Nanobody mutants against TsaB

The target was TsaB from Planctomycetia, the type 1 dimerization subunit of the tRNA (adenosine(37)-N6)-threonylcarbamoyltransferase complex.

Target sequence: MIIWVRLSSPSMSSINFSNPRVCALRILAIETTERQGSIAISESGSLQYHHQLPADDRSAATLAPEIKAICAAYQWRLENIDRFAVTTGPGSFTGLRVGIVTTKTLGYALGKDVVGINTLDAIAIQSNHTGELEVVMDAQRNEVFSRRYLLEDGKPPTPLTDVSIIDDQIWAEQLPEGIKVTGPVLKKLQERLPSHVALENESNWAPRAESVALLAAIAEPIASPLELMPNYFRQSAAEEKHAQNKS

Starting nanobody (VHH), numbered sequentially along the chain: EVQLVESGGRLVRTGGSLRLSCAASGRPLFGYRVGWFRQAPGKEREVVAAIFAVLGVTWHADFVKGRFTISRDNAKNTVYLQMNSLKPEDTAVYYCAASELVNLDFDDYGYWGQGTQVTVSS

Co-folded model of the target and the binder:
């Protein structure tokens, strides 16, 4: 069964895949930054399948059989996929590495293009809102990753800010009147947000591989699959400890 | 920890065939990228072929493409290198090596076997 999920409302869109080159692409997309990941396939700009992985199971041992199953079900061979896509961050260190290694492997071994997608961008395109959108993810340590976007019909999300890491209370206090807010961390933070913000539908809070596939159709592939790396946006605990010891 | 033991290296005539085995213990090879490398006397070690964790996609260097085939038998916890149409320039010590599933550096192999000698006579 193929479920087309379009959360923006594009009657005429720059991501509408009217470009013949974009419309010919077979894409396999992987999303593993949250506890429940997903995979998706698309062809010629149309979502063919979206599959959620088992909750709290982001291992490559689970991911790889699901990729084989989706390909078998739709009579795709891995060799006939044109582009492999994955979220590269922000997100869980373990989840990012599993998704990125799988995607690097497919691109490198099969000689195919790979595309890295910012996780916050993938969440942003899932909204059907028009106007400003704040996307937020857990950065641990009572902090969040956040980015603000302008959403316009027919266009990919336009970032208005860089990705930032900020204390979750300070972040909440600075939200503009009436802004729309989304992101998986809302499961933990929604009760603490100001009453003047609007929340996105909960079904759109977590990133989904179908959104990754949509963005990957119009993104530039990286020069080599071996250059695909996570963007953690913050230092690891070991790197922070090393930097502190230098002072 | 995974431990690797190569076997099957021997003297063979030009044009002959040989199958190398890399048997693993300690951990299932299913979760590792496994590569075959070779090193001739006085030369740098070079990657010949690799089989990637879980999905088992394979990669072969251009200089062996069509002649060598890497494969994996998960039940035997063994990776093979089938070598056909052997040439004298294939003479080398062959090593298998493994890298953990989530190692982002595809040139980094943390576990190595002791090697097996392949000699191709003219």
């Amino acid at each position: 069964m193929i479920i087309w999920v379009r959360l923006s409302s594009p009657s005429m869109s720059s991501i509408n895949f009217s470009n013949p080159r974009v419309c010919a692409l077979r894409i396999l997309a992987i999303e593993t930054t949250e506890r429940q990941g997903s995979i998706a396939i698309s062809e010629s700009g149309s979502l063919q399948y979206h599959h959620q992985l088992p909750a709290d199971d982001r291992s490559a041992a689970t991911l790889a059989p699901e990729i084989k199953a989706i390909c078998a079900a739709y009579q795709w061979r891995l060799e006939n996929i044109d582009r492999f896509a994955v979220t590269t961050g922000p997100g869980s260190f373990t989840g990012l590495r599993v998704g990125i290694v799988t995607t690097k492997t497919l691109g490198y071994a099969l000689g195919k293009d790979v595309v890295g997608i910012n996780t916050l961008d993938a969440i942003a395109i899932q909204s059907n809102h028009t106007g400003e959108l704040e996307v937020v993810m857990d950065a641990q340590r009572n902090e969040v990753f956040s980015r603000r976007y302008l959403l316009e019909d027919g266009k990919p999300p336009t970032p208005l800010t860089d990705v930032s890491i900020i204390d979750d209370q300070i972040w909440a206090e600075q939200l503009p009147e009436g802004i729309k807010v989304t992101g998986p961390v809302l499961k933990k933070l929604q009760e603490r947000l100001p009453s003047h913000v609007a929340l996105e539908n909960e079904s759109n809070w977590a990133p989904r591989a179908e959104s990754v596939a949509l963005l990957a159709a119009i993104a530039e592939p990286i020069a080599s699959p071996l250059e695909l790396m996570p963007n953690y946006f913050r230092q690891s605990a070991a790197e922070e400890k090393h930097a502190q010891n230098k002072s | 920890e995974v431990q690797l033991v190569e076997s099957g290296g021997r003297l063979v005539r030009t044009g002959g065939s040989l199958r190398l085995s890399c048997a693993a213990s300690g951990r299932p090879l299913f979760g590792y990228r496994v590569g075959w490398f070779r090193q001739a006397p006085g030369k740098e070690r070079e990657v010949v072929a690799a089989i990637f964790a879980v999905l088992g996609v394979t990669w072969h260097a251009d200089f062996v493409k069509g002649r060598f085939t890497i494969s994996r038998d998960n039940a035997k916890n063994t990776v093979y290198l089938q070598m056909n149409s052997l040439k004298p320039e294939d003479t080398a010590v062959y090593y298998c090596a493994a890298s953990e599933l989530v190692n982002l550096d595809f040139d980094d192999y943390g576990y190595w076997g002791q090697g097996t000698q392949v000699t191709v006579s003219s």

Every structure and outcome here was predicted by computation, and none was measured.

1. Should L55H+V57F+L101G+F106Y be made, the prediction ran, recognition of the target would deteriorate relative to the reference, the best design so far and initially the starting nanobody. The replacements put rings at two aliphatic CDR2 positions and, in CDR3, removed one side chain and added a hydroxyl to another. Neither design could be placed reliably on the target, so no contact explained the decline.

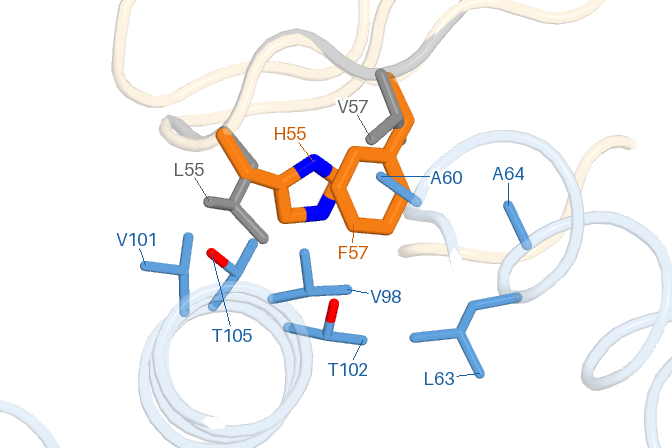
V57F and L55H near target Ala60, Ala64, Val101 and Thr105, with the old binder laid onto the new pose, old side chains gray, new ones orange and target residues blue. Each close-up shows one of several predicted models, with close polar atoms joined by dashes; the text counts only contacts that most of the models share.

2. What L104Y did to predicted binding was weaken it. A branched aliphatic side chain in CDR3 became a larger, more polar ring. The binding mode was uncertain before and after, so a preference for leucine's size or shape was only a guess.

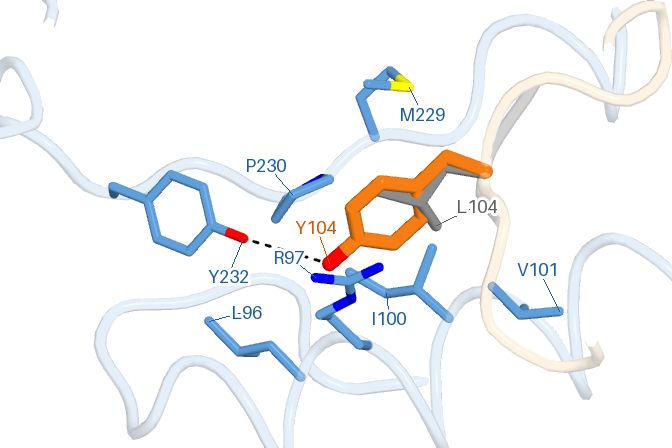
L104Y with target Arg97, Ile100, Val101, Met229 and Pro230.

3. When L101F+N103S+F106E+D107E was introduced into the reference, modelled binding was weakened. CDR3 gained a ring at 101, traded one for a negative charge at 106, and took two milder polar replacements. There was again no dependable pose from which to read a cause, and the starting nanobody remained the reference.

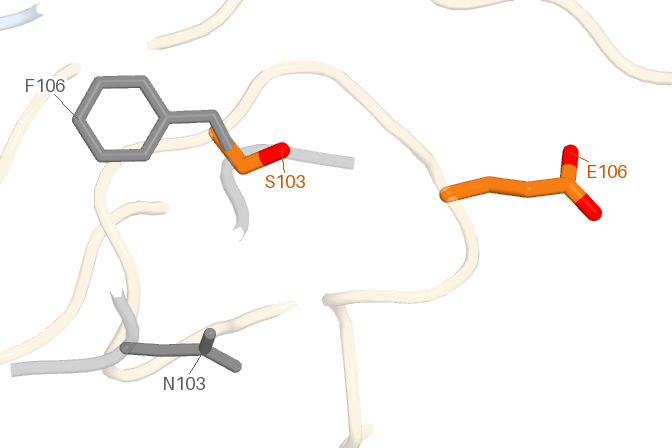
F106E and N103S, with the old binder laid onto the new pose and no target residue near enough to draw.

4. Within the binder, G56D greatly increased predicted affinity for the target. The nanobody now settled into a defined pose, although the new Asp56 in CDR2 held no consistent contact with the target, so direct interactions did not explain the gain. Aspartate allows fewer backbone conformations than glycine and may have steadied the loop. This mutant became the reference.

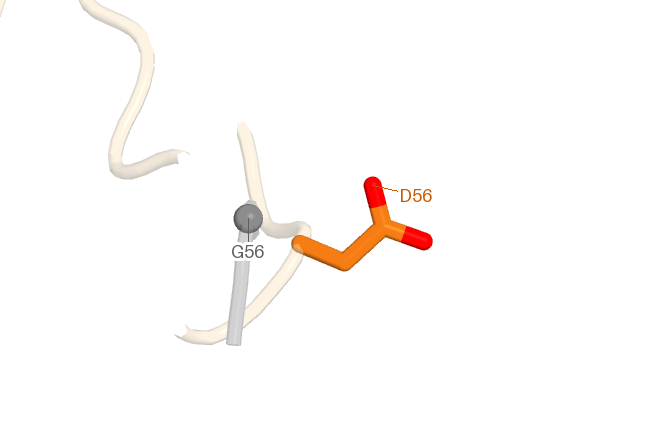
G56D, with no target residue near enough to draw.

5. The computed outcome of V102Y was a more stable complex. In CDR3, Val102 had offered only a hydrogen bond from its backbone to target Arg97. Tyr102 hydrogen-bonded to the backbone of target Ala60 and lay against Ala60, Arg97, Val98 and Val101. Tyrosine probably suited this helical patch because its ring could cover nonpolar surface while its hydroxyl reached a polar backbone group. V102Y was carried forward with G56D.

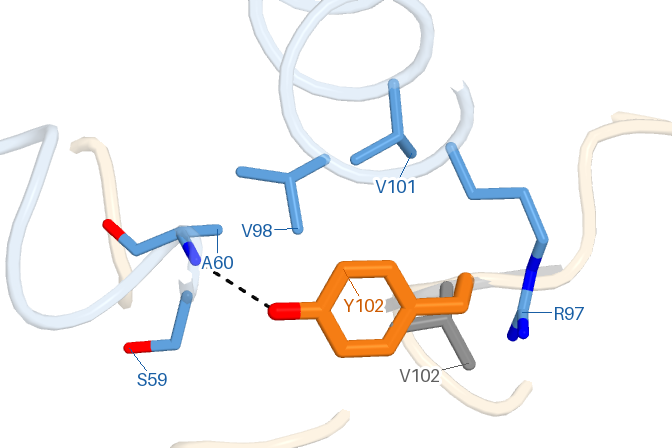
V102Y with target Ala60, Arg97, Val98 and Val101.

6. With N103T made, recognition of the target was expected to deteriorate sharply. Asn103 in CDR3 had no persistent partner on the target, yet the mutant lost its defined pose, a result the contacts did not account for. One possibility was that β-branched threonine disturbed the loop between binder Tyr102 and Leu104, both of which met the target.

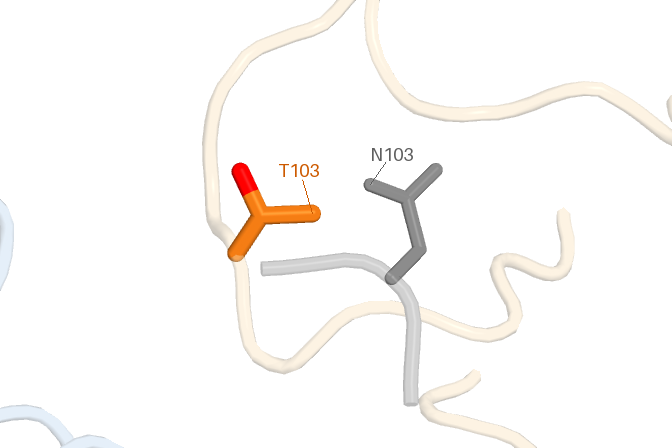
N103T, with the mutant laid onto the earlier design's pose and no target residue near enough to draw.

7. What E100D+Y102V+F106E+G110D did to modelled binding was weaken it severely. Of these CDR3 residues, Glu100 and Gly110 had no regular target contacts, whereas Tyr102 had covered its helical patch and Phe106 had rested against target Lys104, Thr105, Tyr108 and Leu226. The mutant could not be placed with confidence. Losing both rings was a likely cause, though the four replacements were not separated here.

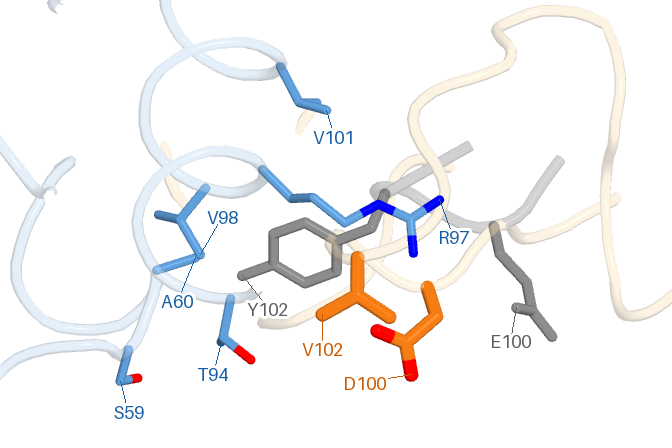
Y102V and E100D with target Ala60, Thr94, Arg97, Val98 and Val101.

8. When F106E alone was introduced into the reference, predicted binding was greatly weakened. The phenyl ring had fitted among target Tyr108, Leu226, Thr105 and Lys104, and with glutamate no reliable pose remained. Despite the nearby lysine, the site apparently called for nonpolar bulk, and a carboxylate would be costly to bury there. This replacement was enough by itself to give a loss like the previous mutant's.

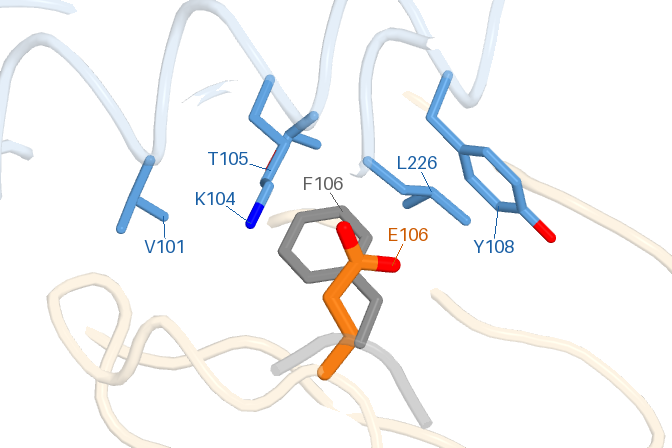
F106E with target Lys104, Thr105, Tyr108 and Leu226.

9. Within the binder, L55Q sharply decreased computed affinity. Leu55 in CDR2 had nestled against Ala64, Thr102 and Thr105 on the target's helices, and the mutant had no well-defined binding mode. Glutamine is of similar size but ends in a polar amide, which suggested that the methyl groups of this patch needed a hydrophobic partner.

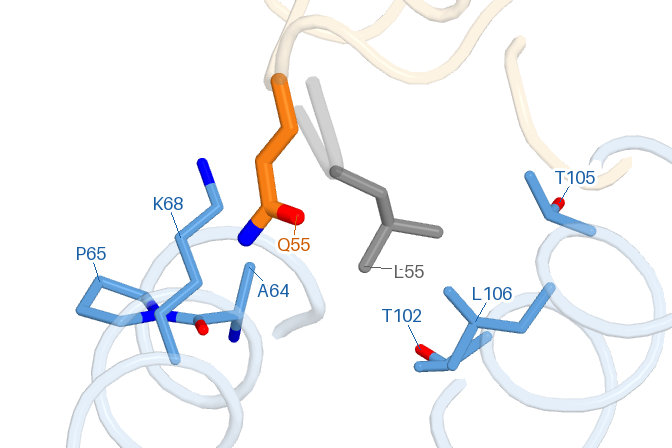
L55Q near target Ala64, Lys68, Thr102 and Thr105, with the mutant laid onto the earlier design's pose.

10. The predicted outcome of F106G was a much less stable complex. Glycine removed the ring that had met target Lys104, Thr105, Tyr108 and Leu226, and the pose became uncertain. Since no charge was added this time, the missing ring was the simplest explanation shared with F106E, although glycine may also have loosened CDR3.

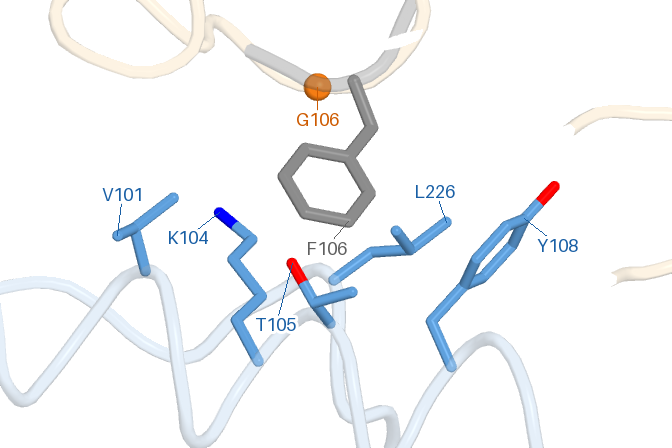
F106G near target Lys104, Thr105, Tyr108 and Leu226, with the mutant laid onto the earlier design's pose.

11. Should F30Y be made, recognition of the target was predicted to continue essentially unaltered. Phe30 in CDR1 had only grazed target Ala61, and Tyr30 made no lasting contact. At the rim of the interface, an extra hydroxyl seemingly had little to gain or disturb. The reference was kept.

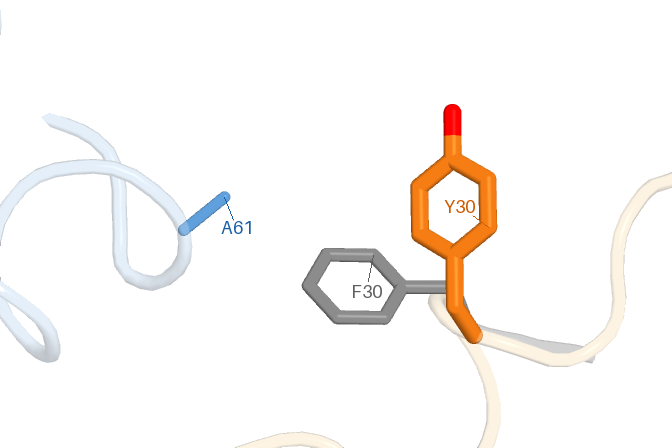
F30Y with target Ala61.

12. What F52D+W59R+L101F+F106L did to computed binding was weaken it greatly. In CDR2, Phe52 had lain against target Thr105, Tyr108 and Ala109, and Trp59 against the latter two; both became charged residues. In CDR3, Leu101 had merely brushed target Ala60 and Val101, while Phe106 had been well engaged. No trustworthy pose survived. Stripping three aromatic side chains from around target Tyr108 was a plausible cause, but no single replacement could be blamed.

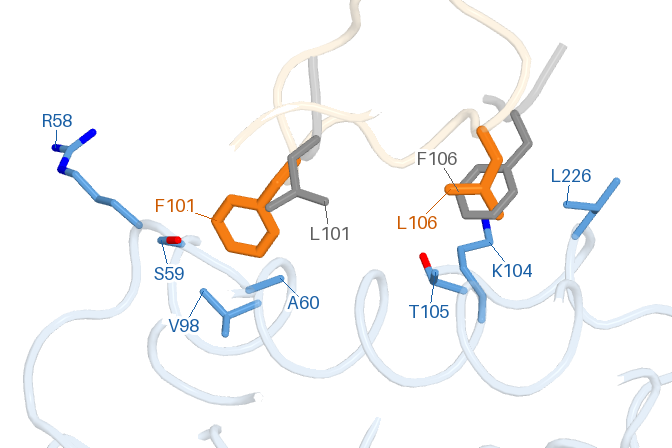
F106L and L101F with target Ala60, Val98, Lys104, Thr105 and Leu226.

13. When L104W was introduced into the reference, binding was predicted to be far weaker. Leu104 in CDR3 had sat against target Ile100, Val101, Met229 and Pro230, where a helix meets a loop, with its backbone hydrogen-bonded to target Lys104. Trp104 kept most of this, exchanging Ile100 for Arg97. So modest a change did not readily explain so large a loss. The indole may have been too bulky to seat well, which would also fit the earlier decline with tyrosine.

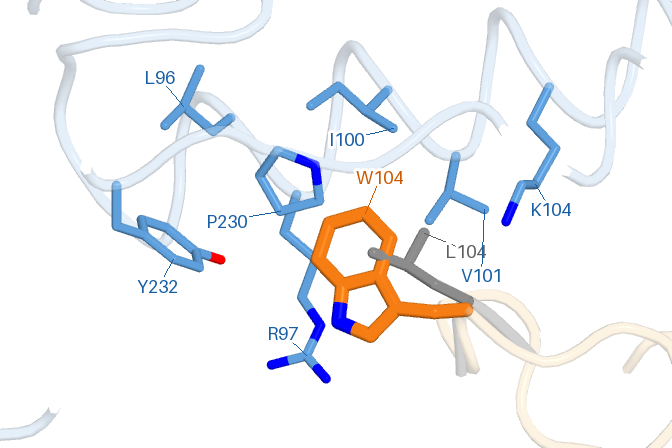
L104W with target Arg97, Ile100, Val101, Lys104 and Pro230.

14. Within the binder, Y102A decreased modelled affinity. The ring's packing and the hydrogen bond to target Ala60 disappeared, leaving Ala102, like valine before it, with just a backbone hydrogen bond to target Arg97. Elsewhere, binder Leu104 gained contact with that arginine, while binder Asp56 lost a salt bridge it made with target Lys68 in the reference. Both smaller side chains appeared too short to span the patch that tyrosine covered.

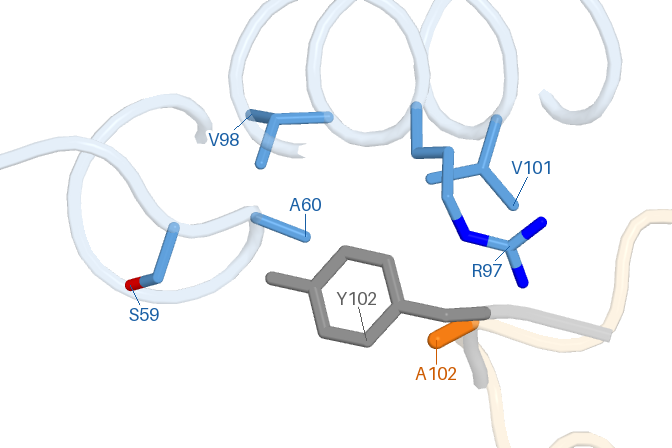
Y102A with target Ala60, Arg97, Val98 and Val101.

15. The modelled outcome of F30Y+R33T+Y102V+N103T was a strongly destabilized complex. The nanobody shifted on the target: Val102 lay against target Thr102, Thr105 and Leu106, with its backbone hydrogen-bonded to Thr105, and binder Thr103 skimmed target Val101 and Thr105. In CDR1, Tyr30 hydrogen-bonded to target Lys68, and position 33 still had no steady partner. In CDR2, Val54 moved from target Ala60 to Ala64, Leu55 moved from Ala64 to Lys68 and Leu78, and Phe52 lost Tyr108. The new contacts evidently did not compensate. Val102 and Thr103 had each been unfavorable alone, making them the likeliest causes.

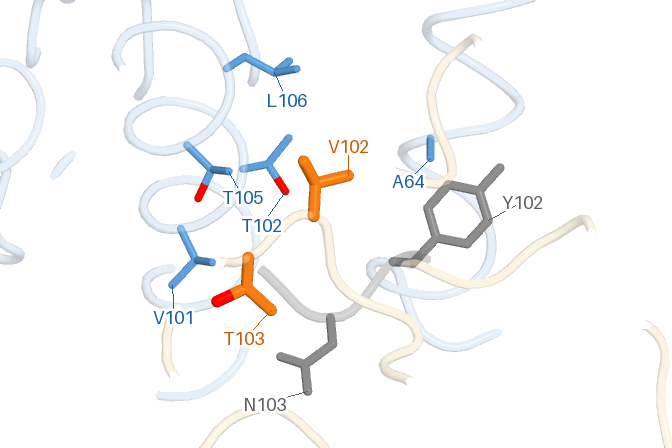
Y102V and N103T near target Val101, Thr102, Thr105 and Leu106, with the old binder laid onto the new pose.

16. With F30Y+G31D+F52W+W59K made, recognition of the target was predicted to improve. Neither Tyr30 nor Asp31 in CDR1 held a consistent target contact. In CDR2, Trp52 met target Thr105, Tyr108 and Ala109 as phenylalanine had, but with a broader ring. Lys59 preserved the packing against target Tyr108 and Ala109 and added a hydrogen bond to the Tyr108 backbone. Wider coverage, the new bond or a less flexible CDR1 could each have helped. All four replacements entered the reference.

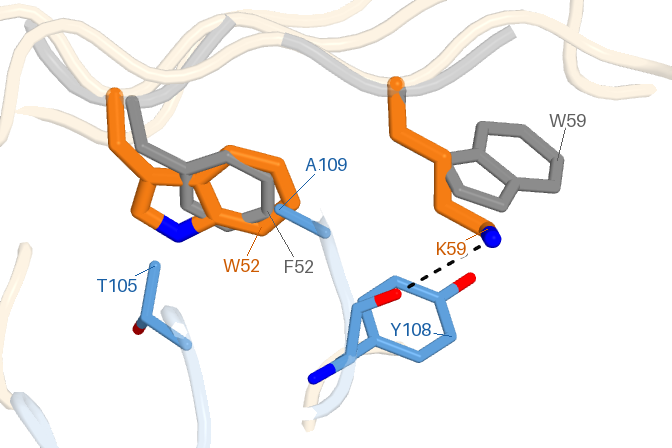
F52W and W59K with target Thr105, Tyr108 and Ala109.

17. What K59W did to predicted binding was leave it about as it was. The restored tryptophan still lay against target Tyr108 and Ala109, without the backbone hydrogen bond, so either an indole or lysine's long chain seemed to serve. As F30Y alone had also been neutral, the preceding gain more probably came from G31D, F52W or both, though neither was tested singly. The reference kept Lys59.

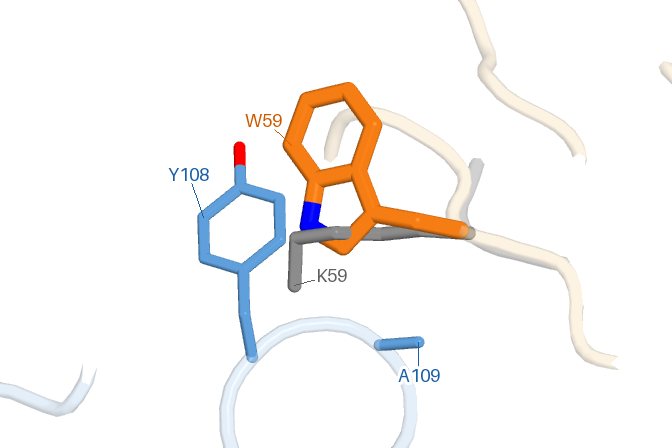
K59W with target Tyr108 and Ala109.

The best design of the series was mutant 16, which carried F30Y+G31D+F52W+G56D+W59K+V102Y. It had a confidently modelled interface and was predicted to bind far better than the starting nanobody.

Final sequence: EVQLVESGGRLVRTGGSLRLSCAASGRPLYDYRVGWFRQAPGKEREVVAAIWAVLDVTKHADFVKGRFTISRDNAKNTVYLQMNSLKPEDTAVYYCAASELYNLDFDDYGYWGQGTQVTVSS

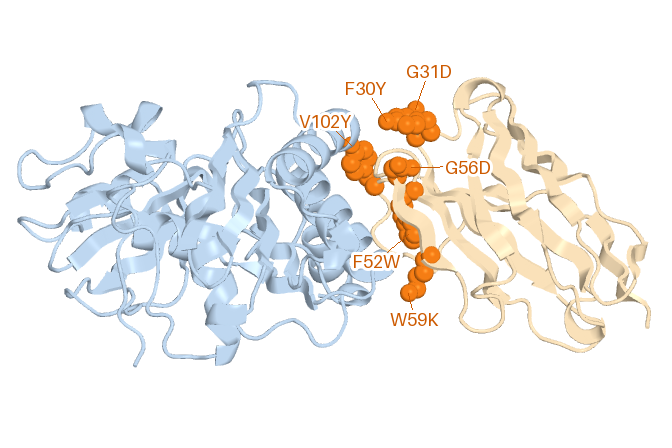
The whole final complex, with the target pale blue, the binder pale orange and the side chains that differ from the start as orange spheres.

The predictions favored a binder that covered a largely nonpolar, helical face of TsaB with CDR2 and CDR3. In CDR3, they favored tyrosine at 102, packing on target Ala60, Arg97, Val98 and Val101 and bonding to the Ala60 backbone. Position 104 did best with a compact aliphatic leucine against target Ile100, Val101, Met229 and Pro230, and position 106 with a phenyl ring beside target Tyr108 and Leu226.

In CDR2, the favored arrangement put hydrophobic Leu55 against target Ala64, Thr102 and Thr105, an aromatic residue at 52 over target Thr105, Tyr108 and Ala109, and lysine or tryptophan alongside at 59. Binder Val54 added packing on target Ala60 and Ala61, as did binder Val57 on Ala109. Aspartate was much preferred to glycine at 56, and in the final model it paired with target Lys68.

The predictions argued against a polar amide at binder position 55, short side chains at 102, bulky rings at 104, and glutamate or glycine at 106. They tolerated phenylalanine or tyrosine at the peripheral position 30 but strongly disfavored threonine in place of Asn103, so a lack of target contacts did not make a loop position safe to change.